# Editing a nanobody against a Priestia ferric uptake regulator family protein

A glutamate on one of the target's strands stood out in the binding site, flanked by an arginine and a lysine from the starting nanobody. The target was a ferric uptake regulator family protein from Priestia, possibly a single domain of it. All structures and binding effects here are computed estimates that would need confirming by experiment.

Target sequence: MTQEDYLFYLRKKNYTITSQRKILINYFYNNREKAVSAKKIISNLKKTNKKISFDTIYKNLNLFVNIQILECEKIDGEKHFNLGNPIFKG

Starting nanobody (VHH, 117 residues): EVQLVESGGGLVQPGGSLRLSCVGSGRTFNSYSPGWYRQAPGQEPEFLARIFFNGGTLYADSVKGRFTISRDLAKSTVYLQMDYLKPEDTAVYYCNAKNFRLGLTAWGQGTQVTVSS

This is the structural model for those sequences.
């Protein structure tokens, strides 16, 4: 899936493509090599996008897991995220 | 259903290396995110590594830098390269595979790794 495919999927699920949702999808798309913790996501995004709310970041991460844009594994009490594939492929 | 078969375990001296293999079968195996766990007697299973659907990796801190997860999609096979093995790495090693979209998990039967002089 391309970055545009993830944005299209978000719209097909009847969610608004907000600037933070675009920023998050772009972040994960460019960081596909390793799963990333919520703490690291917040730290990195705040350096480049100082207007991003912590609360909104957590809400969107949870949303993206619930609709399978992201996959999540918990290690030692901390969630780590990576891009999923909401369209099933065999 | 997805079935998993581990191989490559055995006896190795401290400082040695092993490569474990996990062959997946079933039509949907390539849609799963494979990972490795280990369990020593009397302990809870320990997460080691995972490859997420899009190829991103995750490692437990206890094995980062020593263990490497990889996959060959054409062969439906997942590998765990284990370097600089220590006696505390002695355990049964399990592969599993998760389909996060469908909420399914499959487990292998495990392969024994023993690190001893």
């Amino acid at each position: 899936m391309t970055q545009e495919d993830y944005l299209f999927y978000l719209r097909k699920k009847n969610y608004t493509i907000t600037s933070q949702r675009k920023i998050l999808i772009n972040y994960f798309y460019n960081n596909r090599e390793k799963a990333v913790s919520a703490k690291k996501i917040i730290s990195n995004l705040k350096k480049t996008n100082k207007k991003i709310s912590f609360d909104t970041i957590y809400k969107n991460l949870n949303l993206f897991v619930n609709i399978q844009i992201l996959e999540c594994e918990k290690i030692d009490g901390e969630k780590h995220f990576n891009l999923g594939n909401p369209i099933f492929k065999g | 259903e997805v079935q998993l078969v581990e191989s490559g375990g055995g006896l190795v001296q401290p400082g040695g290396s092993l490569r474990l293999s996990c062959v997946g079968s079933g039509r949907t195996f390539n849609s799963y995110s494979p990972g490795w766990y280990r369990q020593a007697p009397g302990q809870e299973p320990e997460f080691l590594a995972r490859i997420f659907f899009n190829g991103g990796t995750l490692y437990a801190d206890s094995v980062k830098g020593r263990f490497t997860i990889s996959r060959d999609l054409a062969k439906s096979t997942v590998y765990l390269q284990m370097d600089y093995l220590k006696p505390e790495d002695t355990a049964v090693y399990y592969c599993n595979a998760k389909n996060f979209r469908l909420g399914l998990t499959a487990w292998g039967q495990g392969t024994q790794v023993t690190v001893s002089s």

Numbering is sequential along each chain and follows no antibody scheme.

That glutamate, target Glu73, formed salt bridges with binder Arg50 and Lys98, while binder Phe47, Phe52 and Leu58 packed around it. Nearby, target Glu71 hydrogen-bonded to binder Ser33 and the backbone of binder Phe53. The nanobody's CDR2 also made backbone hydrogen bonds with the target loop from Arg32 to Ala35. Each design was built from, and compared with, the best design so far.

## 1. Thr28 to Asp and Arg101 to Asn

Editing Thr28 to Asp in CDR1 and Arg101 to Asn in CDR3 was computed to be favorable, and both edits were carried forward. Position 28 had no steady target contact before or after. Arg101 had hydrogen-bonded to the backbone of target Pro86. Asn101 instead bonded to target Gln68 through both side chain and backbone, bonded to the backbone of target Asn85, and packed against target Gln68 and Phe88. Binder Asn99 also reached that phenylalanine. A short amide, able to donate and accept hydrogen bonds, plausibly suited these loops, although neither edit was tested alone.

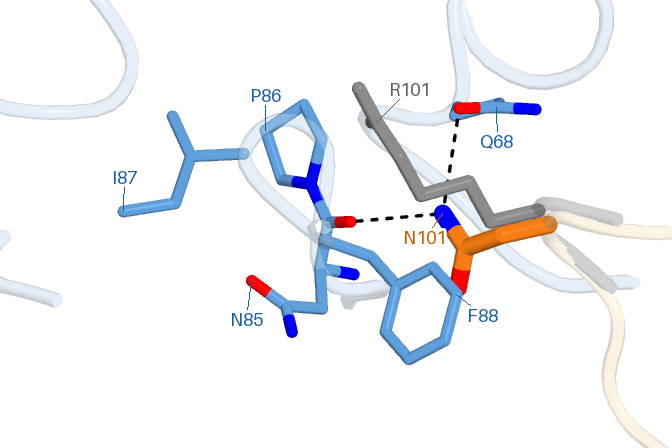
Arg101 to Asn, with the old side chain in gray, the new one in orange, and target Gln68, Asn85, Pro86, Ile87 and Phe88 in blue. The close-ups each come from a single predicted structure, whose polar contacts are dashed; the text follows the consensus of the predictions, so the two can differ.

## 2. Ser33 to Ala and Arg50 to Lys

With Ser33 to Ala in CDR1 and Arg50 to Lys in CDR2, the design was far inferior by the score and was dropped. It could not be placed reliably on the target. Alanine lacks the hydroxyl that had bonded to target Glu71, and lysine lacks the broad guanidinium group that had paired with target Glu73. Either change could have been responsible.

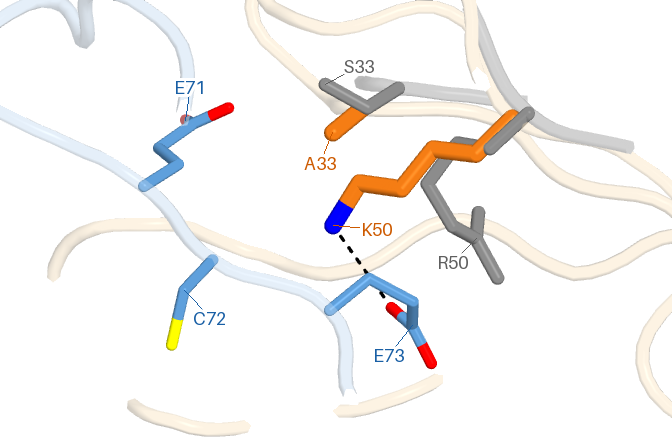
Ser33 to Ala and Arg50 to Lys, beside target Glu71, Cys72 and Glu73.

## 3. Gly55 to Phe

Gly55 to Phe, in CDR2, was expected to hurt binding and was not kept. The glycine had only grazed target Arg32 and Glu33, and the ring did no more. Elsewhere, binder Asn101 lost a hydrogen bond to target Gln68. The added bulk found no surface to cover and may have cost the loop some of glycine's backbone freedom.

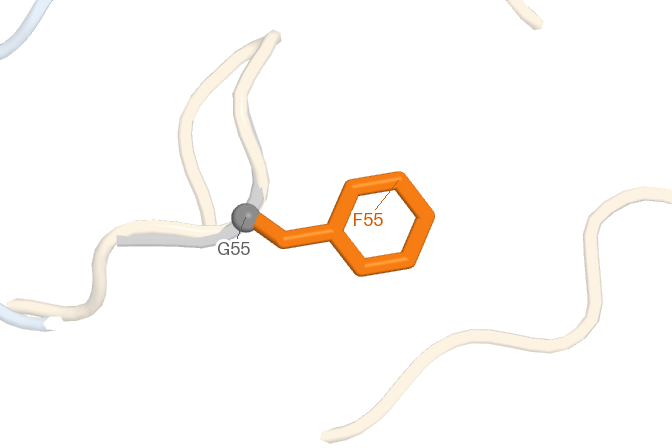
Gly55 to Phe, with no target residue near enough to be drawn.

## 4. Gly56 to Ala

The design carrying Gly56 to Ala in CDR2 was predicted to bind much more weakly and was set aside. Gly56 had made a backbone-to-backbone hydrogen bond with target Arg32, whereas the alanine variant yielded no trustworthy binding geometry. Since only a methyl group was added, the position probably either had no room for a side chain or needed backbone angles that favor glycine.

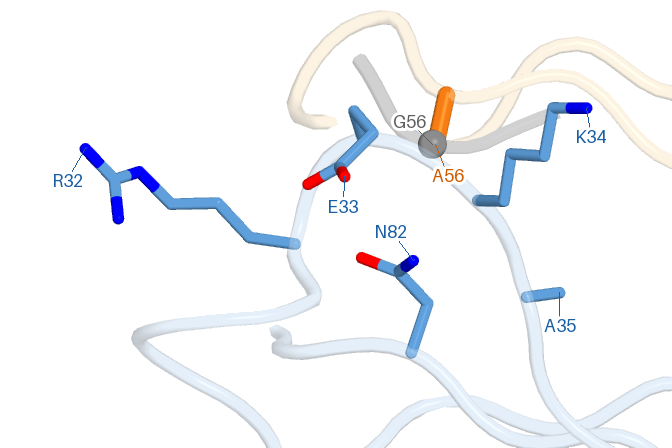
Gly56 to Ala, near the target loop from Arg32 to Ala35 and target Asn82.

## 5. Gly55 to Trp

Gly55 to Trp was computed to be unfavorable, so the glycine stayed. Like phenylalanine, tryptophan only brushed target Arg32 and Glu33. The contacts did not explain the penalty, but both results suggested that a large aromatic group here constrained CDR2 without adding useful packing.

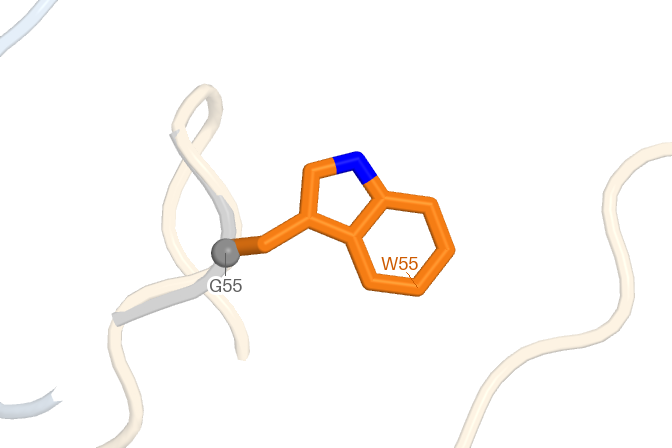
Gly55 to Trp, shown without target residues because none lies close enough.

## 6. Lys98 to Arg and Phe100 to Trp

Two CDR3 edits, Lys98 to Arg and Phe100 to Trp, were expected to hurt substantially and were discarded. Lys98 had formed a salt bridge with target Glu73, and Phe100 had packed against target Glu71. The variant's position on the target was too uncertain to assign contacts. Each edit preserved chemical character while adding bulk, so crowding is a possible cause, though their effects could not be separated.

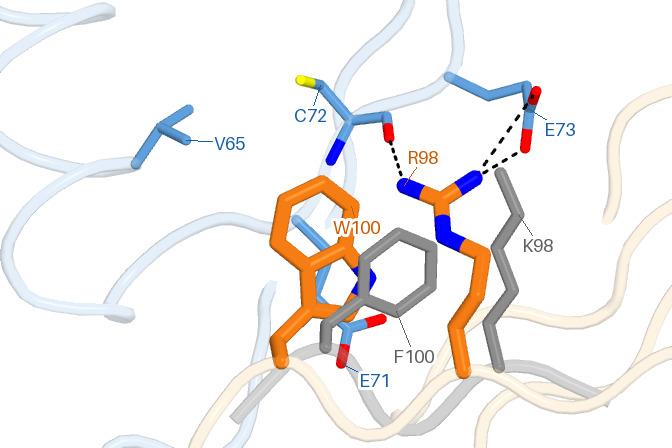
Lys98 to Arg and Phe100 to Trp, with target Val65, Glu71, Cys72 and Glu73.

## 7. Arg50 to His and Gly56 to Asp

Combining Arg50 to His with Gly56 to Asp in CDR2 gave a design far inferior by the score, which was not retained. No dependable model of the complex emerged. Histidine is shorter than arginine and mostly neutral, making it an unlikely substitute in the salt bridge with target Glu73. Aspartate added bulk and charge where the glycine backbone had met target Arg32 and even alanine had been unfavorable. Either edit might have sufficed.

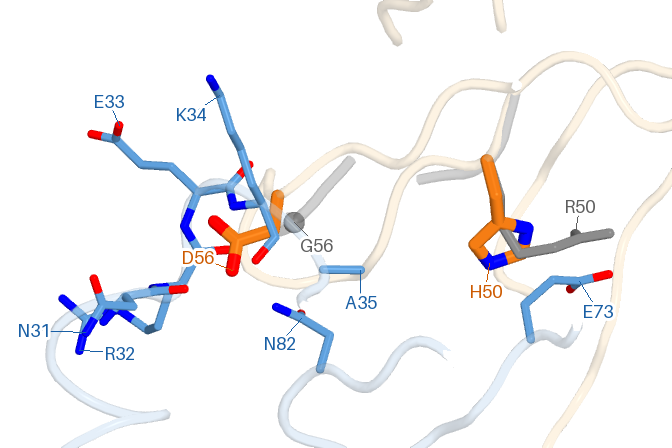
Arg50 to His and Gly56 to Asp, laid onto the earlier design's pose, with target Asn31 to Ala35, Glu73 and Asn82.

## 8. Asn54 to Gly

Asn54 to Gly, in CDR2, was predicted to bind more tightly and became the best design so far. The asparagine had hydrogen-bonded to target Tyr6 and the backbones of target Leu83 and Gly84, and had packed on Leu83. Glycine replaced all this with a backbone-to-backbone hydrogen bond to target Leu83, while binder Asp28 came to rest against target Phe88. Removing the side chain may have relaxed the loop or let it sit closer, outweighing the lost contacts.

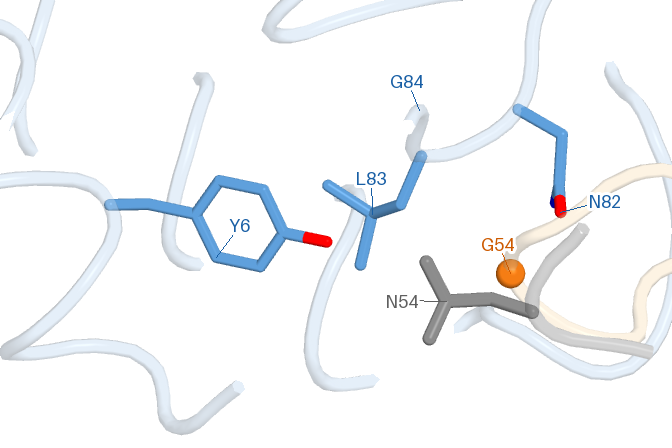
Asn54 to Gly, alongside target Tyr6, Asn82, Leu83 and Gly84.

## 9. Arg50 to Lys

On its own, Arg50 to Lys was computed to be strongly unfavorable, and arginine was retained. Lysine kept the packing and salt bridge with target Glu73 and added a salt bridge with target Glu71, while binder Phe100 reached target Val65. However, binder Tyr37 lost a hydrogen bond to target Glu73, and binder Phe47 no longer packed against it. Positive charge alone was evidently insufficient; arginine's length and flat head may have fitted the space around the glutamate better.

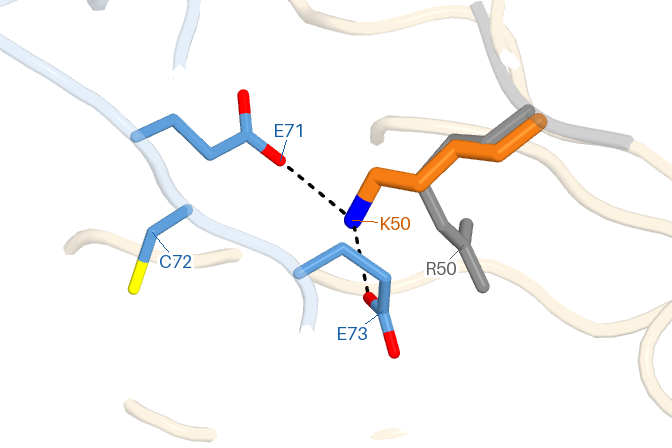
Arg50 to Lys, facing target Glu71, Cys72 and Glu73.

## 10. Asp28 to Val

Editing Asp28 to Val in CDR1 produced a design that was inferior by the score and was not kept. Aspartate had packed on target Phe88, whereas valine made no lasting target contact despite being more hydrophobic. A polar residue may better suit this peripheral position, but the contacts offered only a partial explanation.

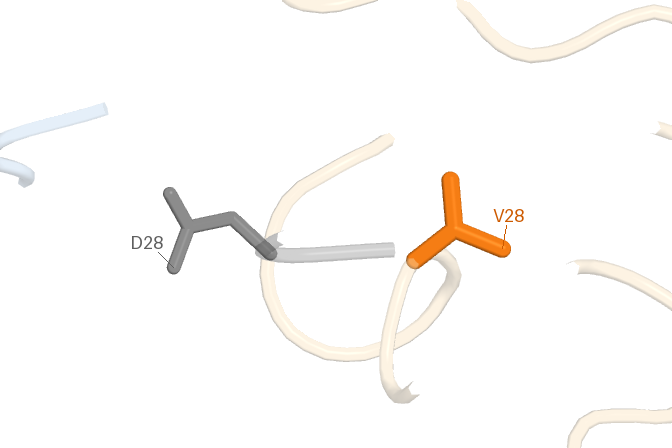
Asp28 to Val, with the old binder laid onto the new pose and no target residue close enough to draw.

## 11. Phe52 to Tyr and Asn101 to Leu

Phe52 to Tyr in CDR2, together with Asn101 to Leu in CDR3, was predicted to weaken binding greatly, and neither edit was kept. Tyrosine preserved packing on target Ala35, Glu71, Glu73 and Asn82 and gained a hydrogen bond to Glu73, but lost Cys72. Binder Phe100 moved against target Glu73 as binder Tyr37 and Phe47 lost their contacts with it, and binder Leu58 left target Ala35.

Leu101 still packed on target Gln68 and Phe88 but lost the hydrogen bonds to target Gln68 and Asn85. Both the added hydroxyl and the missing amide could have contributed.

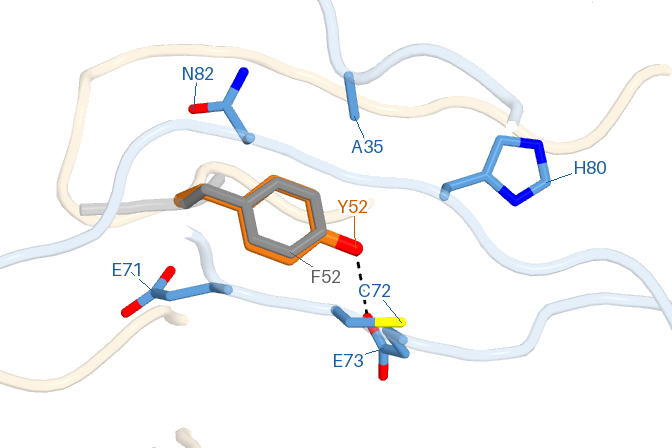
Phe52 to Tyr, among target Ala35, Glu71, Cys72, Glu73, His80 and Asn82.

## 12. Gly56 to Arg and Leu58 to Val

The CDR2 pair Gly56 to Arg and Leu58 to Val was expected to hurt severely and was dropped. The variant had no reliably modelled binding mode. The Gly56 backbone had bonded to target Arg32 and Asn82, and Leu58 had covered target Ala35, Glu73, Ile75 and His80. The result was consistent with a need for glycine at 56, although the shorter valine may also have left its patch underfilled.

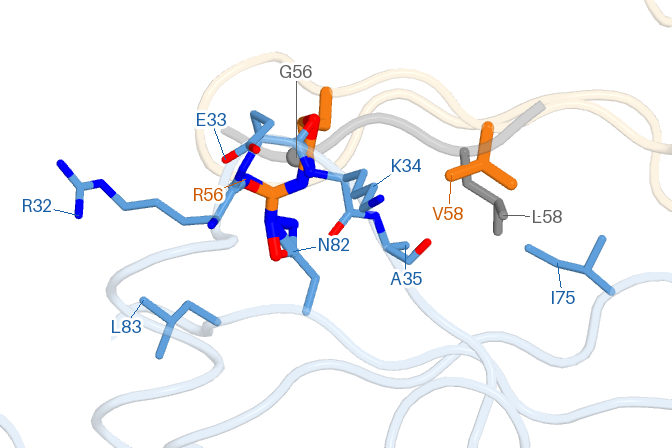
Gly56 to Arg and Leu58 to Val, with target Arg32 to Ala35, Ile75, Asn82 and Leu83.

## 13. Arg50 to Trp

Arg50 to Trp was computed to be unfavorable and was not adopted. Tryptophan packed on target Glu73 but could not form the salt bridge. Binder Tyr37 and Phe47 again lost their contacts with that glutamate, and binder Leu58 lost target Ala35. The penalty was smaller than for lysine, suggesting that a large, flat side chain reproduced part of arginine's role even without its charge.

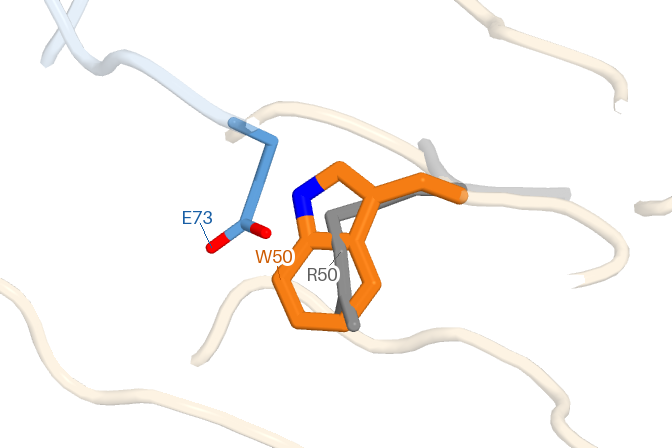
Arg50 to Trp, against target Glu73.

## 14. Ser33 to Arg

With Ser33 to Arg in CDR1, the design was superior by the score and became the best design so far. Serine had hydrogen-bonded to target Glu71; arginine packed along it and formed a salt bridge, probably a better match for this acidic strand. Binder Asp28 lost target Phe88, binder Phe52 lost target Cys72, and binder Tyr37 lost its bond to target Glu73, so those contacts appeared dispensable.

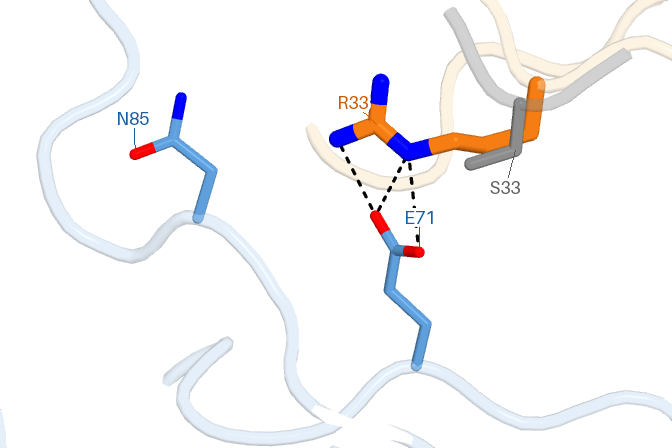
Ser33 to Arg, near target Glu71 and Asn85.

## 15. Leu58 to Asn and Asn101 to Ser

Leu58 to Asn in CDR2 and Asn101 to Ser in CDR3 were together expected to hurt considerably, and both were discarded. Asn58 contacted target Lys34, Ala35 and Ile75 and bonded to the Ala35 backbone, but gave up leucine's packing on target Glu73 and His80. Ser101 kept the backbone-mediated bonds to target Gln68 and Asn85. It lost the side-chain bond to Gln68 and packed on target Ile87 in place of Gln68 and Phe88.

Binder Phe52 and Phe53 lost contacts with target Glu71, and binder Thr57 lost its backbone bond to target Ala35. Binder Tyr37 regained target Glu73, while binder Asp61 made a backbone bond to target Asp76 that brought like charges together. The binder seemed to have shifted, though neither edit could be singled out.

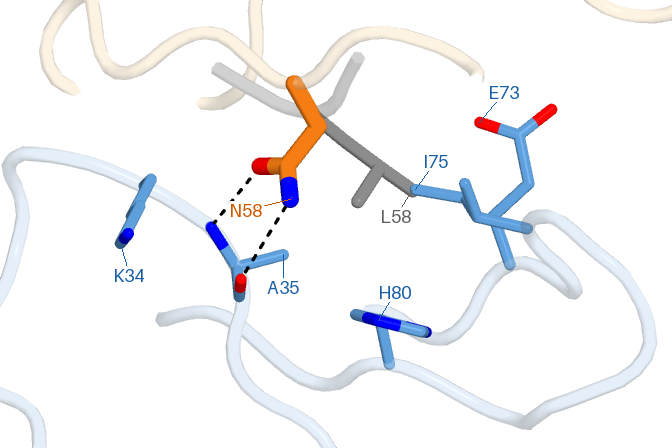
Leu58 to Asn, with target Lys34, Ala35, Glu73, Ile75 and His80.

## 16. Phe53 to Gln

The design with Phe53 to Gln in CDR2 was predicted to bind far more weakly and was not kept. The backbone hydrogen bond to target Glu71 survived. However, the ring had lain across target Leu83, Gly84 and Asn85, whereas glutamine touched target Asn85 and Phe88. Binder Asn101 and Leu102 both lost their packing on Phe88. A flexible polar chain probably covered this surface poorly and may have displaced CDR3 from the target's phenylalanine.

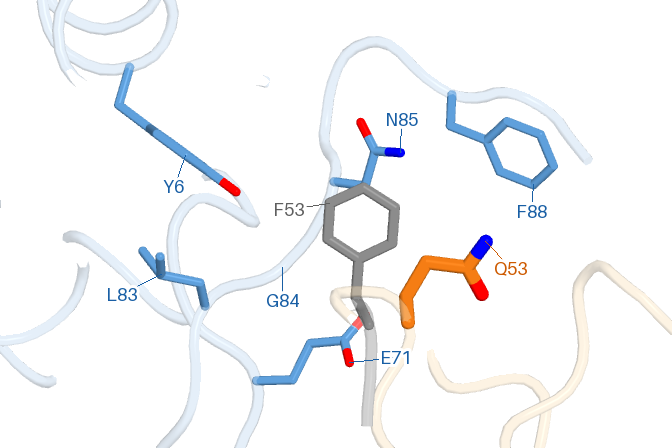
Phe53 to Gln, with target Tyr6, Glu71, Leu83, Gly84, Asn85 and Phe88.

## 17. Arg50 to Asn

Arg50 to Asn proved far inferior by the score and was dropped. The short, neutral side chain scarcely reached target Glu73. Binder Arg33 abandoned target Glu71 to pair with Glu73 and bond to the backbone of target Cys72. Binder Phe52 regained Cys72, and binder Asn101 lost its backbone bond to target Gln68. One arginine apparently could not serve both glutamates.

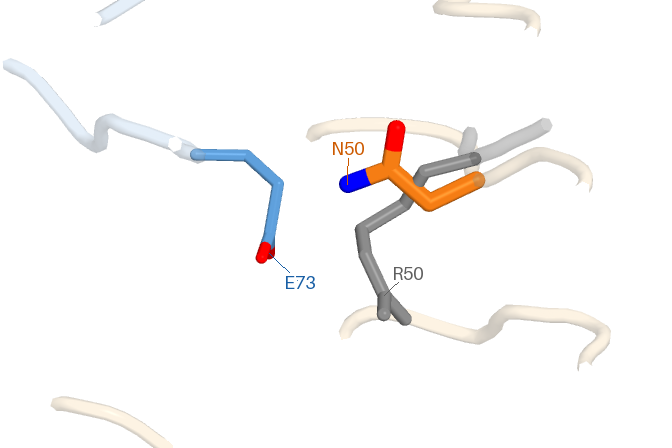
Arg50 to Asn, opposite target Glu73.

## The best design and what the target favors

Design 14 was the best overall, carrying Thr28 to Asp, Ser33 to Arg, Asn54 to Gly and Arg101 to Asn. It was far superior to the starting nanobody by the score, and its interface was predicted with confidence.

Final sequence: EVQLVESGGGLVQPGGSLRLSCVGSGRDFNSYRPGWYRQAPGQEPEFLARIFFGGGTLYADSVKGRFTISRDLAKSTVYLQMDYLKPEDTAVYYCNAKNFNLGLTAWGQGTQVTVSS

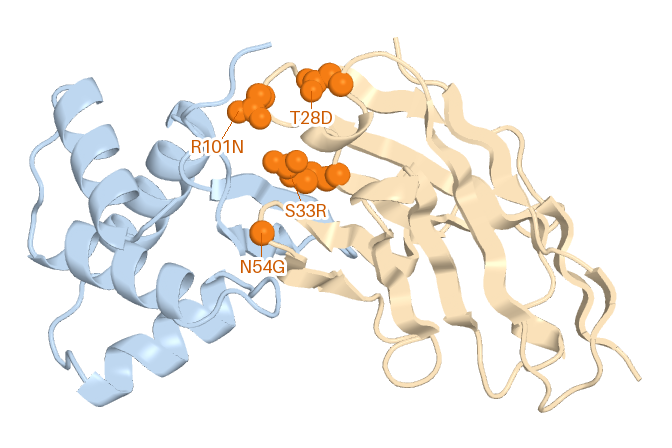
The whole final complex, with the target in pale blue, the binder in pale orange and the side chains that differ from the start as orange spheres.

The predictions favored a positive partner for each strand glutamate: binder Arg33 for target Glu71, and binder Arg50 with Lys98 for target Glu73. At position 50, size and shape appeared to matter along with charge, since lysine, tryptophan and asparagine each fell short.

Around these salt bridges, the models favored nonpolar packing from binder Phe47, Phe52, Leu58 and Phe100, and a ring at 53 over target Leu83 to Asn85. Only Phe53 among these was tested alone. Toward target Gln68, Asn85 and Phe88, they favored the hydrogen-bonding amide of binder Asn101, though it was always changed alongside another residue. At the periphery, aspartate was preferred to valine at binder position 28.

In CDR2, the predictions favored glycine at 54, 55 and 56, next to the backbone bonds from binder Thr57 to target Glu33 and Ala35. They argued against any side chain at 56, aromatic bulk at 55, a flexible polar residue at 53 and replacing Arg50.